Editing an antibody against Entamoeba ribosomal protein L38

Our target is the putative 60S ribosomal protein L38 from Entamoeba: MRELNLKRVGWFPKQVQEFKQILKLLKSGSIRAVRVKTNGENTKFKVRCAKYLYTYICADKAKAEELKKAIPKDIHVVEIAKKAPKAE

We start from this antibody Fv, numbered sequentially along each chain: VH: QVQLVQSGAEVKKPGASVKVSCKASGYTFTDYTLNWVRQAPRQGLEWMGMIYPLLDTTRYAQKFKDRVTMTRDTSTSTVYMELSSLRSEDTAVYYCARLPGTNPGVKHSYWGQGTLVTVSS VL: DIVMTQTPLSLSVTPGQPASISCRSSESLLDDEGNNYLYWYLHKPGQPPQLLIYLASNRLSGVPDRFSGSGSGTDFTLKISRVEAEDVGVYYCMQSWTSDRTFGGGTKVEIK

Here is the predicted structure of the unmutated complex.
Amino acid sequence: MRELNLKRVGWFPKQVQEFKQILKLLKSGSIRAVRVKTNGENTKFKVRCAKYLYTYICADKAKAEELKKAIPKDIHVVEIAKKAPKAE
Amino acid sequence: QVQLVQSGAEVKKPGASVKVSCKASGYTFTDYTLNWVRQAPRQGLEWMGMIYPLLDTTRYAQKFKDRVTMTRDTSTSTVYMELSSLRSEDTAVYYCARLPGTNPGVKHSYWGQGTLVTVSS
Amino acid sequence: DIVMTQTPLSLSVTPGQPASISCRSSESLLDDEGNNYLYWYLHKPGQPPQLLIYLASNRLSGVPDRFSGSGSGTDFTLKISRVEAEDVGVYYCMQSWTSDRTFGGGTKVEIK
């Protein structure tokens, strides 16, 4: 049986419920990367930090755009849009 | 062409404060953090902190957090670094810089020309 | 803070000979996409620091091909295949993995 290394950066998931909390996190200067995925009217933000991977789901498009603008361009942002499946 | 232009050299006495400016051009000022880095004589490069101009948010190195203040004026695309309670060991060249972060697509760094601050009795 | 340890503190090199500079970080600088957030600068007196190598191994445009970077995780190396007079100065590694950027202590390269 192979042991897994559990000390990976961004390993521990954590849910963020409020817009003010995720905005404070983005302002902290402690974030390393952000992934953004839009599913219909919801926009999911996954914010990678040293120890935690924070998840915030935003149902307000204007607030989602505000959050995207809050991230400086020197931070890695991967925006995932719906696409047709890739051919093999 | 990205440019960072700093204010001129300063001579200060111990216990005084100094405020150095850094005017940015050639990019959208509010899009990137700006950093302050210093080098004292016979010493290495030392990161002091950064500011994100869009949100006016700052992070300071632990060594300086009680003495440094970074501010910005978005109407003039200018960042300021103020260091208080100056000591002789604060004699250094102070740089503002746009440094790489965690975005692998941001490959370049841009540095101001440097500002010599001399602290002497 | 991530501590960056550079060795040696200085090098005295015969012109045309190679030089090798080591940088070790107290934490891994490698992300899950394979990027190492490690940068090499040359600092000459009277000038701002000059970026040579980005993301551990990529030479910035205009940097001579005698400069090469290698390494991953915590151990990194800058090599100069043939040192020239213009290469004199202090070399620094820098990590950008955290917002608190940290520099190595520097390696002074001189011609003997």

Every structure here, and every gain, loss or tie in binding, is computed rather than measured.

We begin with heavy-chain Thr102Lys, and predicted binding worsens. In the third heavy-chain loop, threonine rests against target Arg32 and hydrogen-bonds to the backbone there and at Asp74. Lysine keeps all this and adds a backbone bond to target His76, but its positive charge may be unwelcome beside the arginine. The starting design remains the incumbent, our best so far.

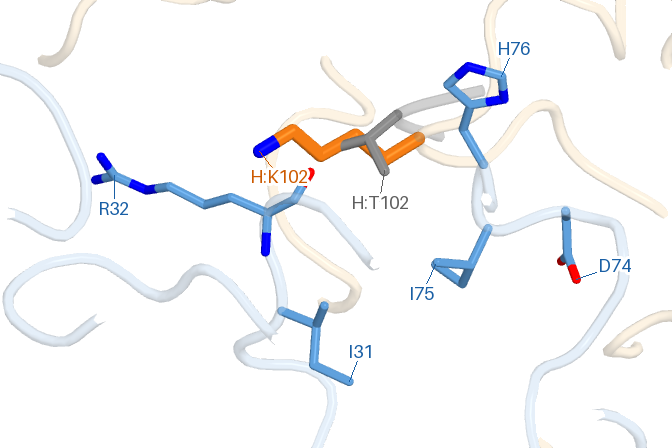
Heavy-chain Thr102Lys near target Arg32, Asp74 and His76, with the old side chain gray, the new one orange and target residues blue. In every panel, a dashed line is a polar contact in that particular model; the text counts only contacts that most of the models share.

The heavy-chain Thr102His mutant, modelled with the target, seems to bind about as well as the incumbent. Histidine keeps the backbone bond to target Asp74 but trades Arg32 for Ala33 and Val77. The pose shifts, and contacts gained and lost elsewhere apparently balance. We keep threonine.

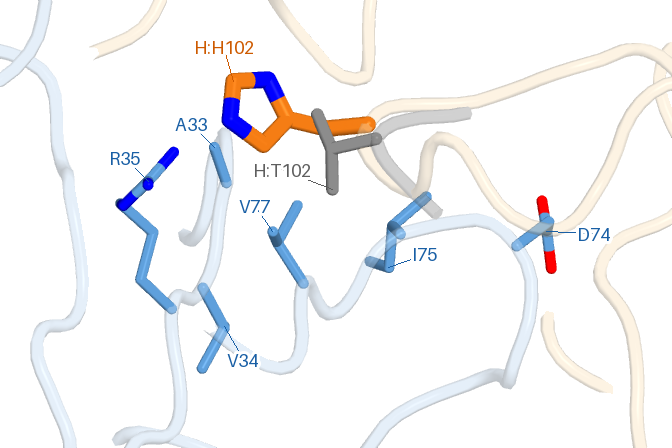
Heavy-chain Thr102His near target Ala33, Asp74 and Val77, with the old binder laid onto the new pose.

Taken together, heavy-chain Arg59Tyr and Thr102Asp are predicted to leave the antibody binding far less tightly. Arg59 and Thr102 had hydrogen-bonded to the target's backbone, the former at Ser28, the latter at Arg32 and Asp74. This mutant cannot be placed reliably, so we cannot trace the damage to either edit.

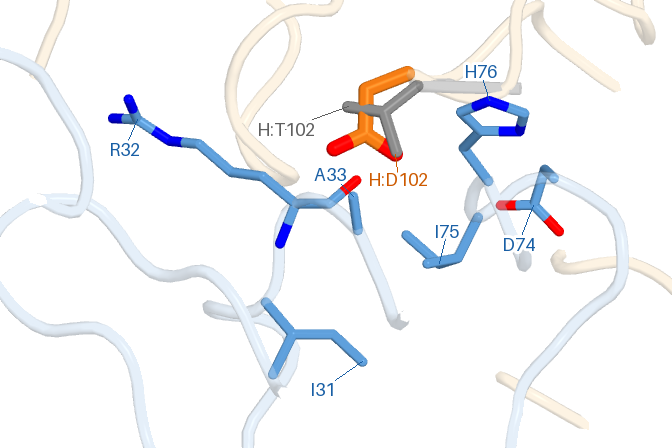
Heavy-chain Thr102Asp, laid onto the earlier pose, near target Arg32 and Asp74.

Relative to the incumbent, heavy-chain Thr102Phe makes a poorer predicted binder. The ring lies against target Arg32 and Ala33, but the hydrogen bond to the Arg32 backbone goes, as does the backbone bond between heavy-chain Asn103 and target Asp74. Added bulk seems a poor exchange for those bonds.

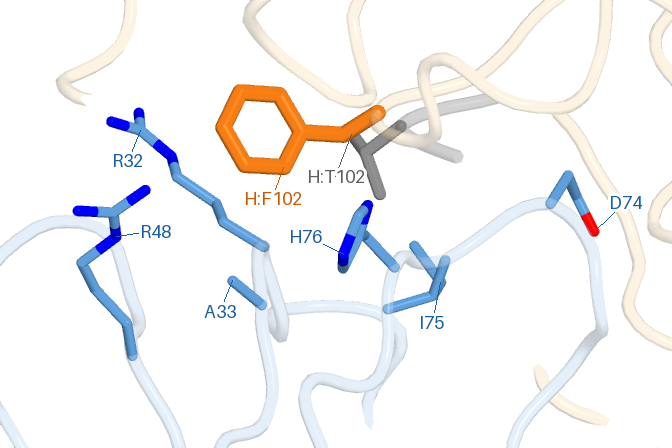
Heavy-chain Thr102Phe beside target Arg32, Ala33, Asp74 and His76.

The mutant bearing heavy-chain Leu54Ile is predicted to perform like the incumbent. Leucine, in the second heavy-chain loop, only grazes target Lys69, and isoleucine grazes Lys69 and Ala70. A similar side chain in such light contact plausibly changes little, and leucine stays.

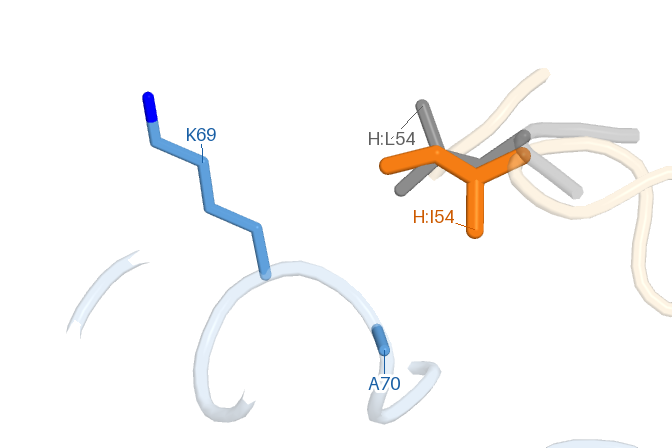
Heavy-chain Leu54Ile beside target Lys69 and Ala70.

Next come heavy-chain Thr33Asn and Val106Leu, and predicted binding improves. Asn33, in the first loop, still hydrogen-bonds to target Asp74, but gives up threonine's backbone bond to it and the contact with target Pro72. Leu106, in the third loop, settles against that aspartate, which valine hardly reached. The longer side chain may fill a gap, though this pair alone cannot assign credit. Both edits enter the incumbent.

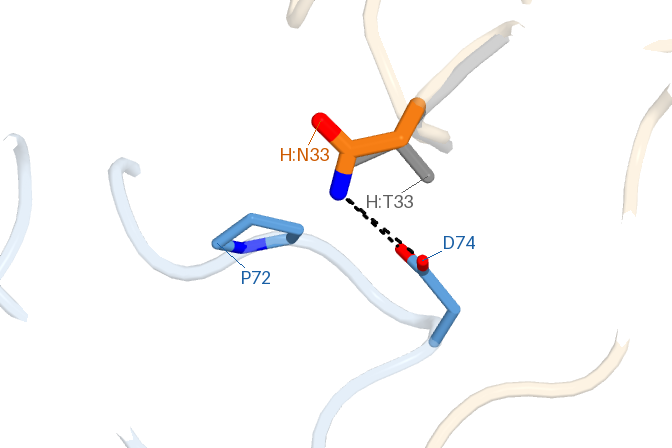
Heavy-chain Thr33Asn beside target Pro72 and Asp74.

The heavy-chain Gly101Phe mutant, modelled in the complex, appears to be a stronger binder. Glycine, having no side chain, merely brushes target Asp74, whereas phenylalanine lies against both Asp74 and Ile75. Covering that hydrophobic isoleucine probably helps. A salt bridge seen at the start, from light-chain Glu33 to target Arg35, also reappears. We carry Phe101 forward.

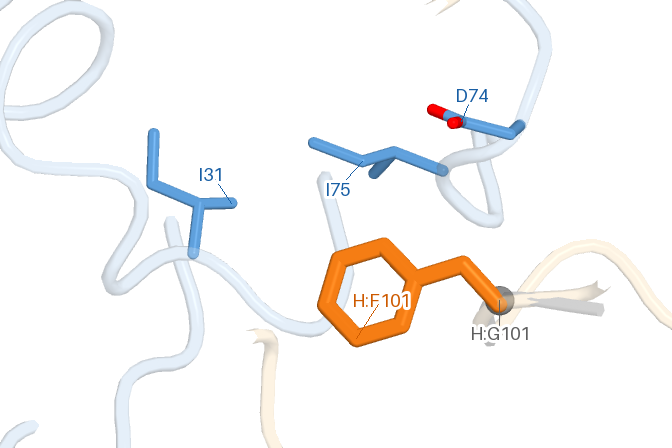
Heavy-chain Gly101Phe near target Ile31, Asp74 and Ile75.

With heavy-chain Asn103Arg and light-chain Asp32Gly together, the antibody is expected to bind far less tightly than the incumbent. Arginine preserves asparagine's bonds to the backbone of target Lys73 and Asp74 but loses touch with Ile75. Glycine gives up the contact with target Arg8. Both edits make the binder more positive against a basic target, which may be the trouble.

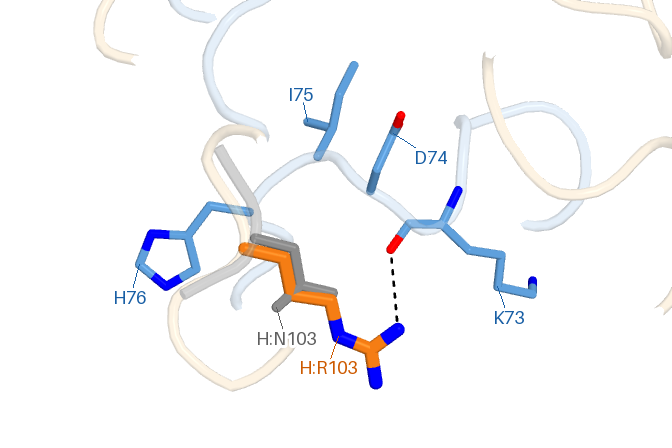
Heavy-chain Asn103Arg alongside target Lys73, Asp74, Ile75 and His76.

Compared with the incumbent, heavy-chain Tyr52Glu and Leu106Lys make a far poorer predicted binder. Tyrosine had covered target Ala70 and Pro72 and bonded to the Ala70 backbone, while leucine leaned on target Asp74. No trustworthy pose emerges, so we can only suspect that charged side chains are poor substitutes for this packing.

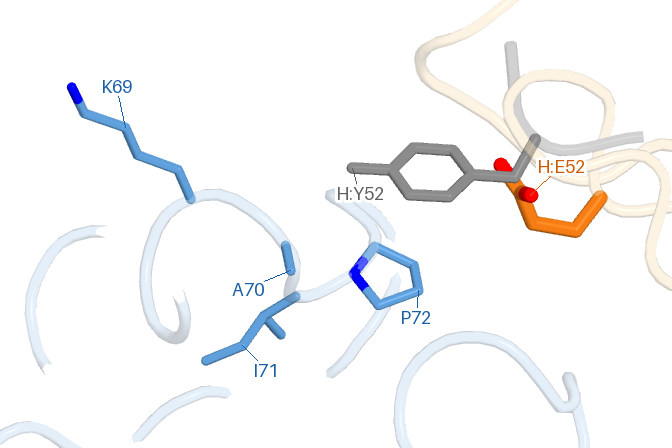
Heavy-chain Tyr52Glu near target Lys69, Ala70 and Pro72.

The antibody bearing light-chain Glu33Arg performs, in prediction, much like the incumbent. In the first light-chain loop, a salt bridge to target Arg35 gives way to neighbouring positive charges and a contact with target His76. Perhaps the bridge is worth little, or the new contact compensates. We keep glutamate.

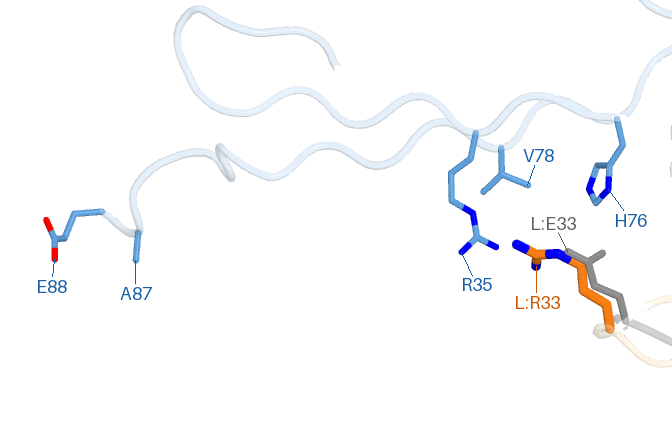
Light-chain Glu33Arg near target Arg35 and His76.

Now we turn to heavy-chain Pro104Tyr, and predicted binding worsens sharply. Proline sits against target His76, and with tyrosine there is no dependable pose to inspect. Because proline restricts the backbone, it may hold the third loop in shape, or tyrosine may simply be too large.

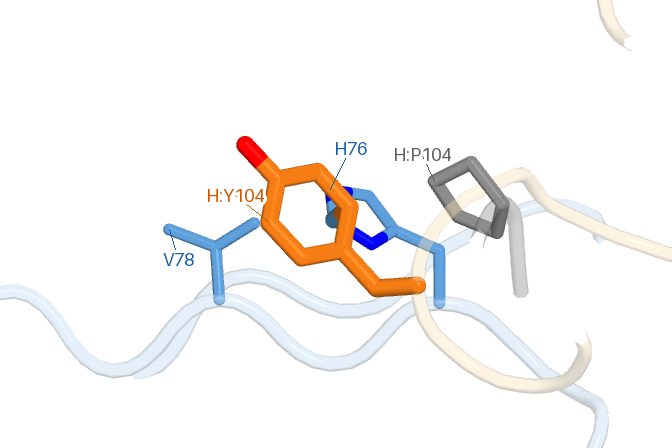
Heavy-chain Pro104Tyr beside target His76 and Val78.

The mutant with heavy-chain Phe101Arg and Thr102Asp, once modelled, looks a far weaker binder. The old residues engaged target Arg32 and the stretch from Asp74 to His76, while the new ones cannot be located with confidence. Both mutants containing Asp102 fare badly, which casts suspicion on it, but each carries another edit.

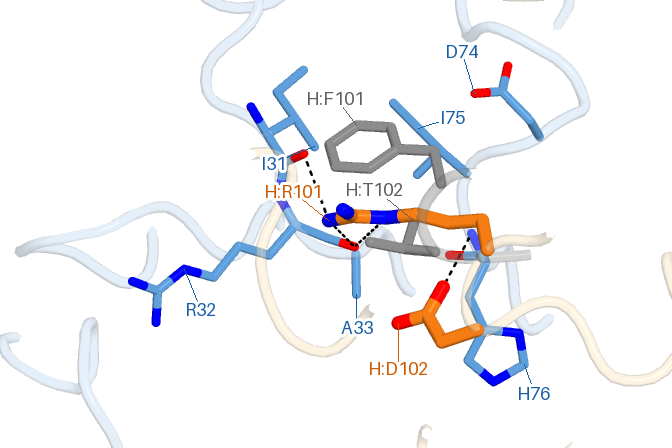
Heavy-chain Phe101Arg and Thr102Asp near target Arg32, Asp74, Ile75 and His76.

In combination, heavy-chain Tyr52Trp and Asn103Phe are expected to give far looser binding than the incumbent's. Tyrosine had fitted against target Ala70 and Pro72, and asparagine had bonded to the backbone of target Lys73 and Asp74. Larger rings may crowd these places, but the pose is too uncertain to tell.

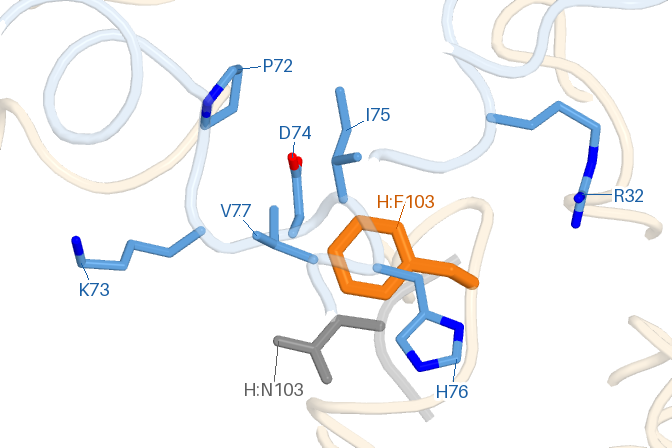
Heavy-chain Asn103Phe, laid onto the earlier pose, near target Lys73, Asp74 and Ile75.

Against the incumbent, heavy-chain Phe101Leu and Gly105Pro make a much poorer predicted binder. Leucine still reaches target Asp74 but loses Ile75. Position 105 has no lasting target contact as either glycine or proline, so any harm there probably comes through the loop's shape. We cannot separate the two effects.

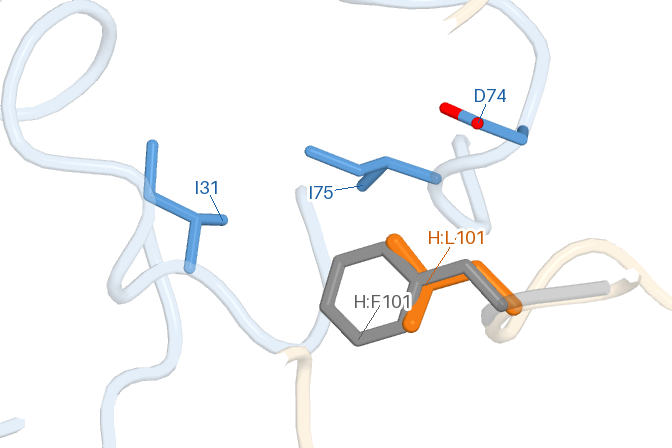
Heavy-chain Phe101Leu near target Ile31, Asp74 and Ile75.

The mutant bearing heavy-chain Asn33Thr is predicted to outperform the incumbent. Restoring threonine keeps the hydrogen bond to target Asp74 and recovers the bond from the binder's backbone to that residue. Heavy-chain Thr57 also gains a bond to the backbone of target Lys27. This suggests that Leu106 drove the earlier paired gain, although Phe101 has arrived since. We adopt Thr33.

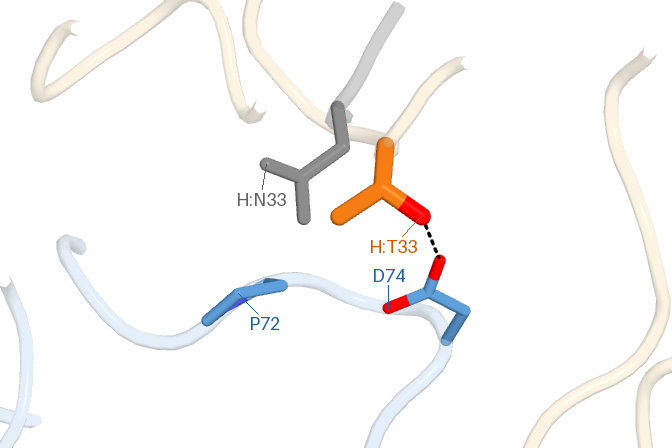
Heavy-chain Asn33Thr beside target Pro72 and Asp74.

Now consider heavy-chain Leu55Glu, for which predicted binding falls steeply. Leucine lies against Leu26 and Lys27 on a target helix. Glutamate forms a salt bridge with that lysine but leaves Leu26, and heavy-chain Leu54 and Arg59 lose their respective contacts with target Ala70 and Ser28. The charge pair apparently cannot repay the lost packing, so leucine stays.

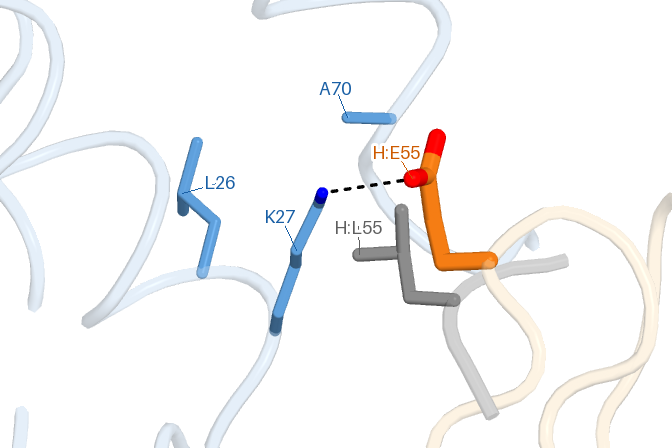
Heavy-chain Leu55Glu near target Leu26, Lys27 and Ala70.

The best design overall differs from the start only by heavy-chain Gly101Phe and Val106Leu. It has a confidently modelled interface and is predicted to bind far better than the starting antibody.

Here is its sequence: VH: QVQLVQSGAEVKKPGASVKVSCKASGYTFTDYTLNWVRQAPRQGLEWMGMIYPLLDTTRYAQKFKDRVTMTRDTSTSTVYMELSSLRSEDTAVYYCARLPFTNPGLKHSYWGQGTLVTVSS VL: DIVMTQTPLSLSVTPGQPASISCRSSESLLDDEGNNYLYWYLHKPGQPPQLLIYLASNRLSGVPDRFSGSGSGTDFTLKISRVEAEDVGVYYCMQSWTSDRTFGGGTKVEIK

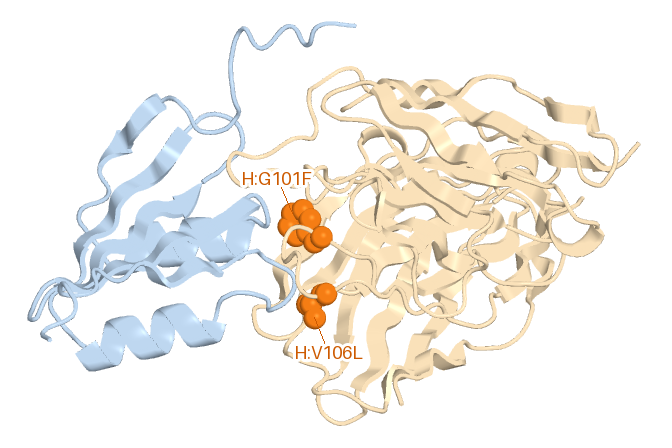
The whole final complex, with the target pale blue, the binder pale orange and the side chains from heavy-chain Gly101Phe and Val106Leu as orange spheres.

So what does this target want? The predictions favor a close grip on its loop from Pro72 to His76, centred on Asp74. On the heavy chain, that means small hydrogen-bonding residues at Thr33, Thr102 and Asn103, substantial hydrophobic side chains at Phe101 and Leu106, and proline at 104. Beside that loop, they favor heavy-chain Leu55 against target Leu26, and are consistent with keeping heavy-chain Tyr52 on target Ala70 and Pro72. Heavy-chain position 54 and light-chain position 33 tolerate the edits tried.

The predictions argue against lysine or phenylalanine at heavy-chain 102, where histidine only breaks even, against tyrosine at 104, and against trading hydrophobic contact at 55 for a salt bridge. More tentatively, since those edits come in pairs, they discourage putting new charges into the third heavy-chain loop or stiffening it at Gly105.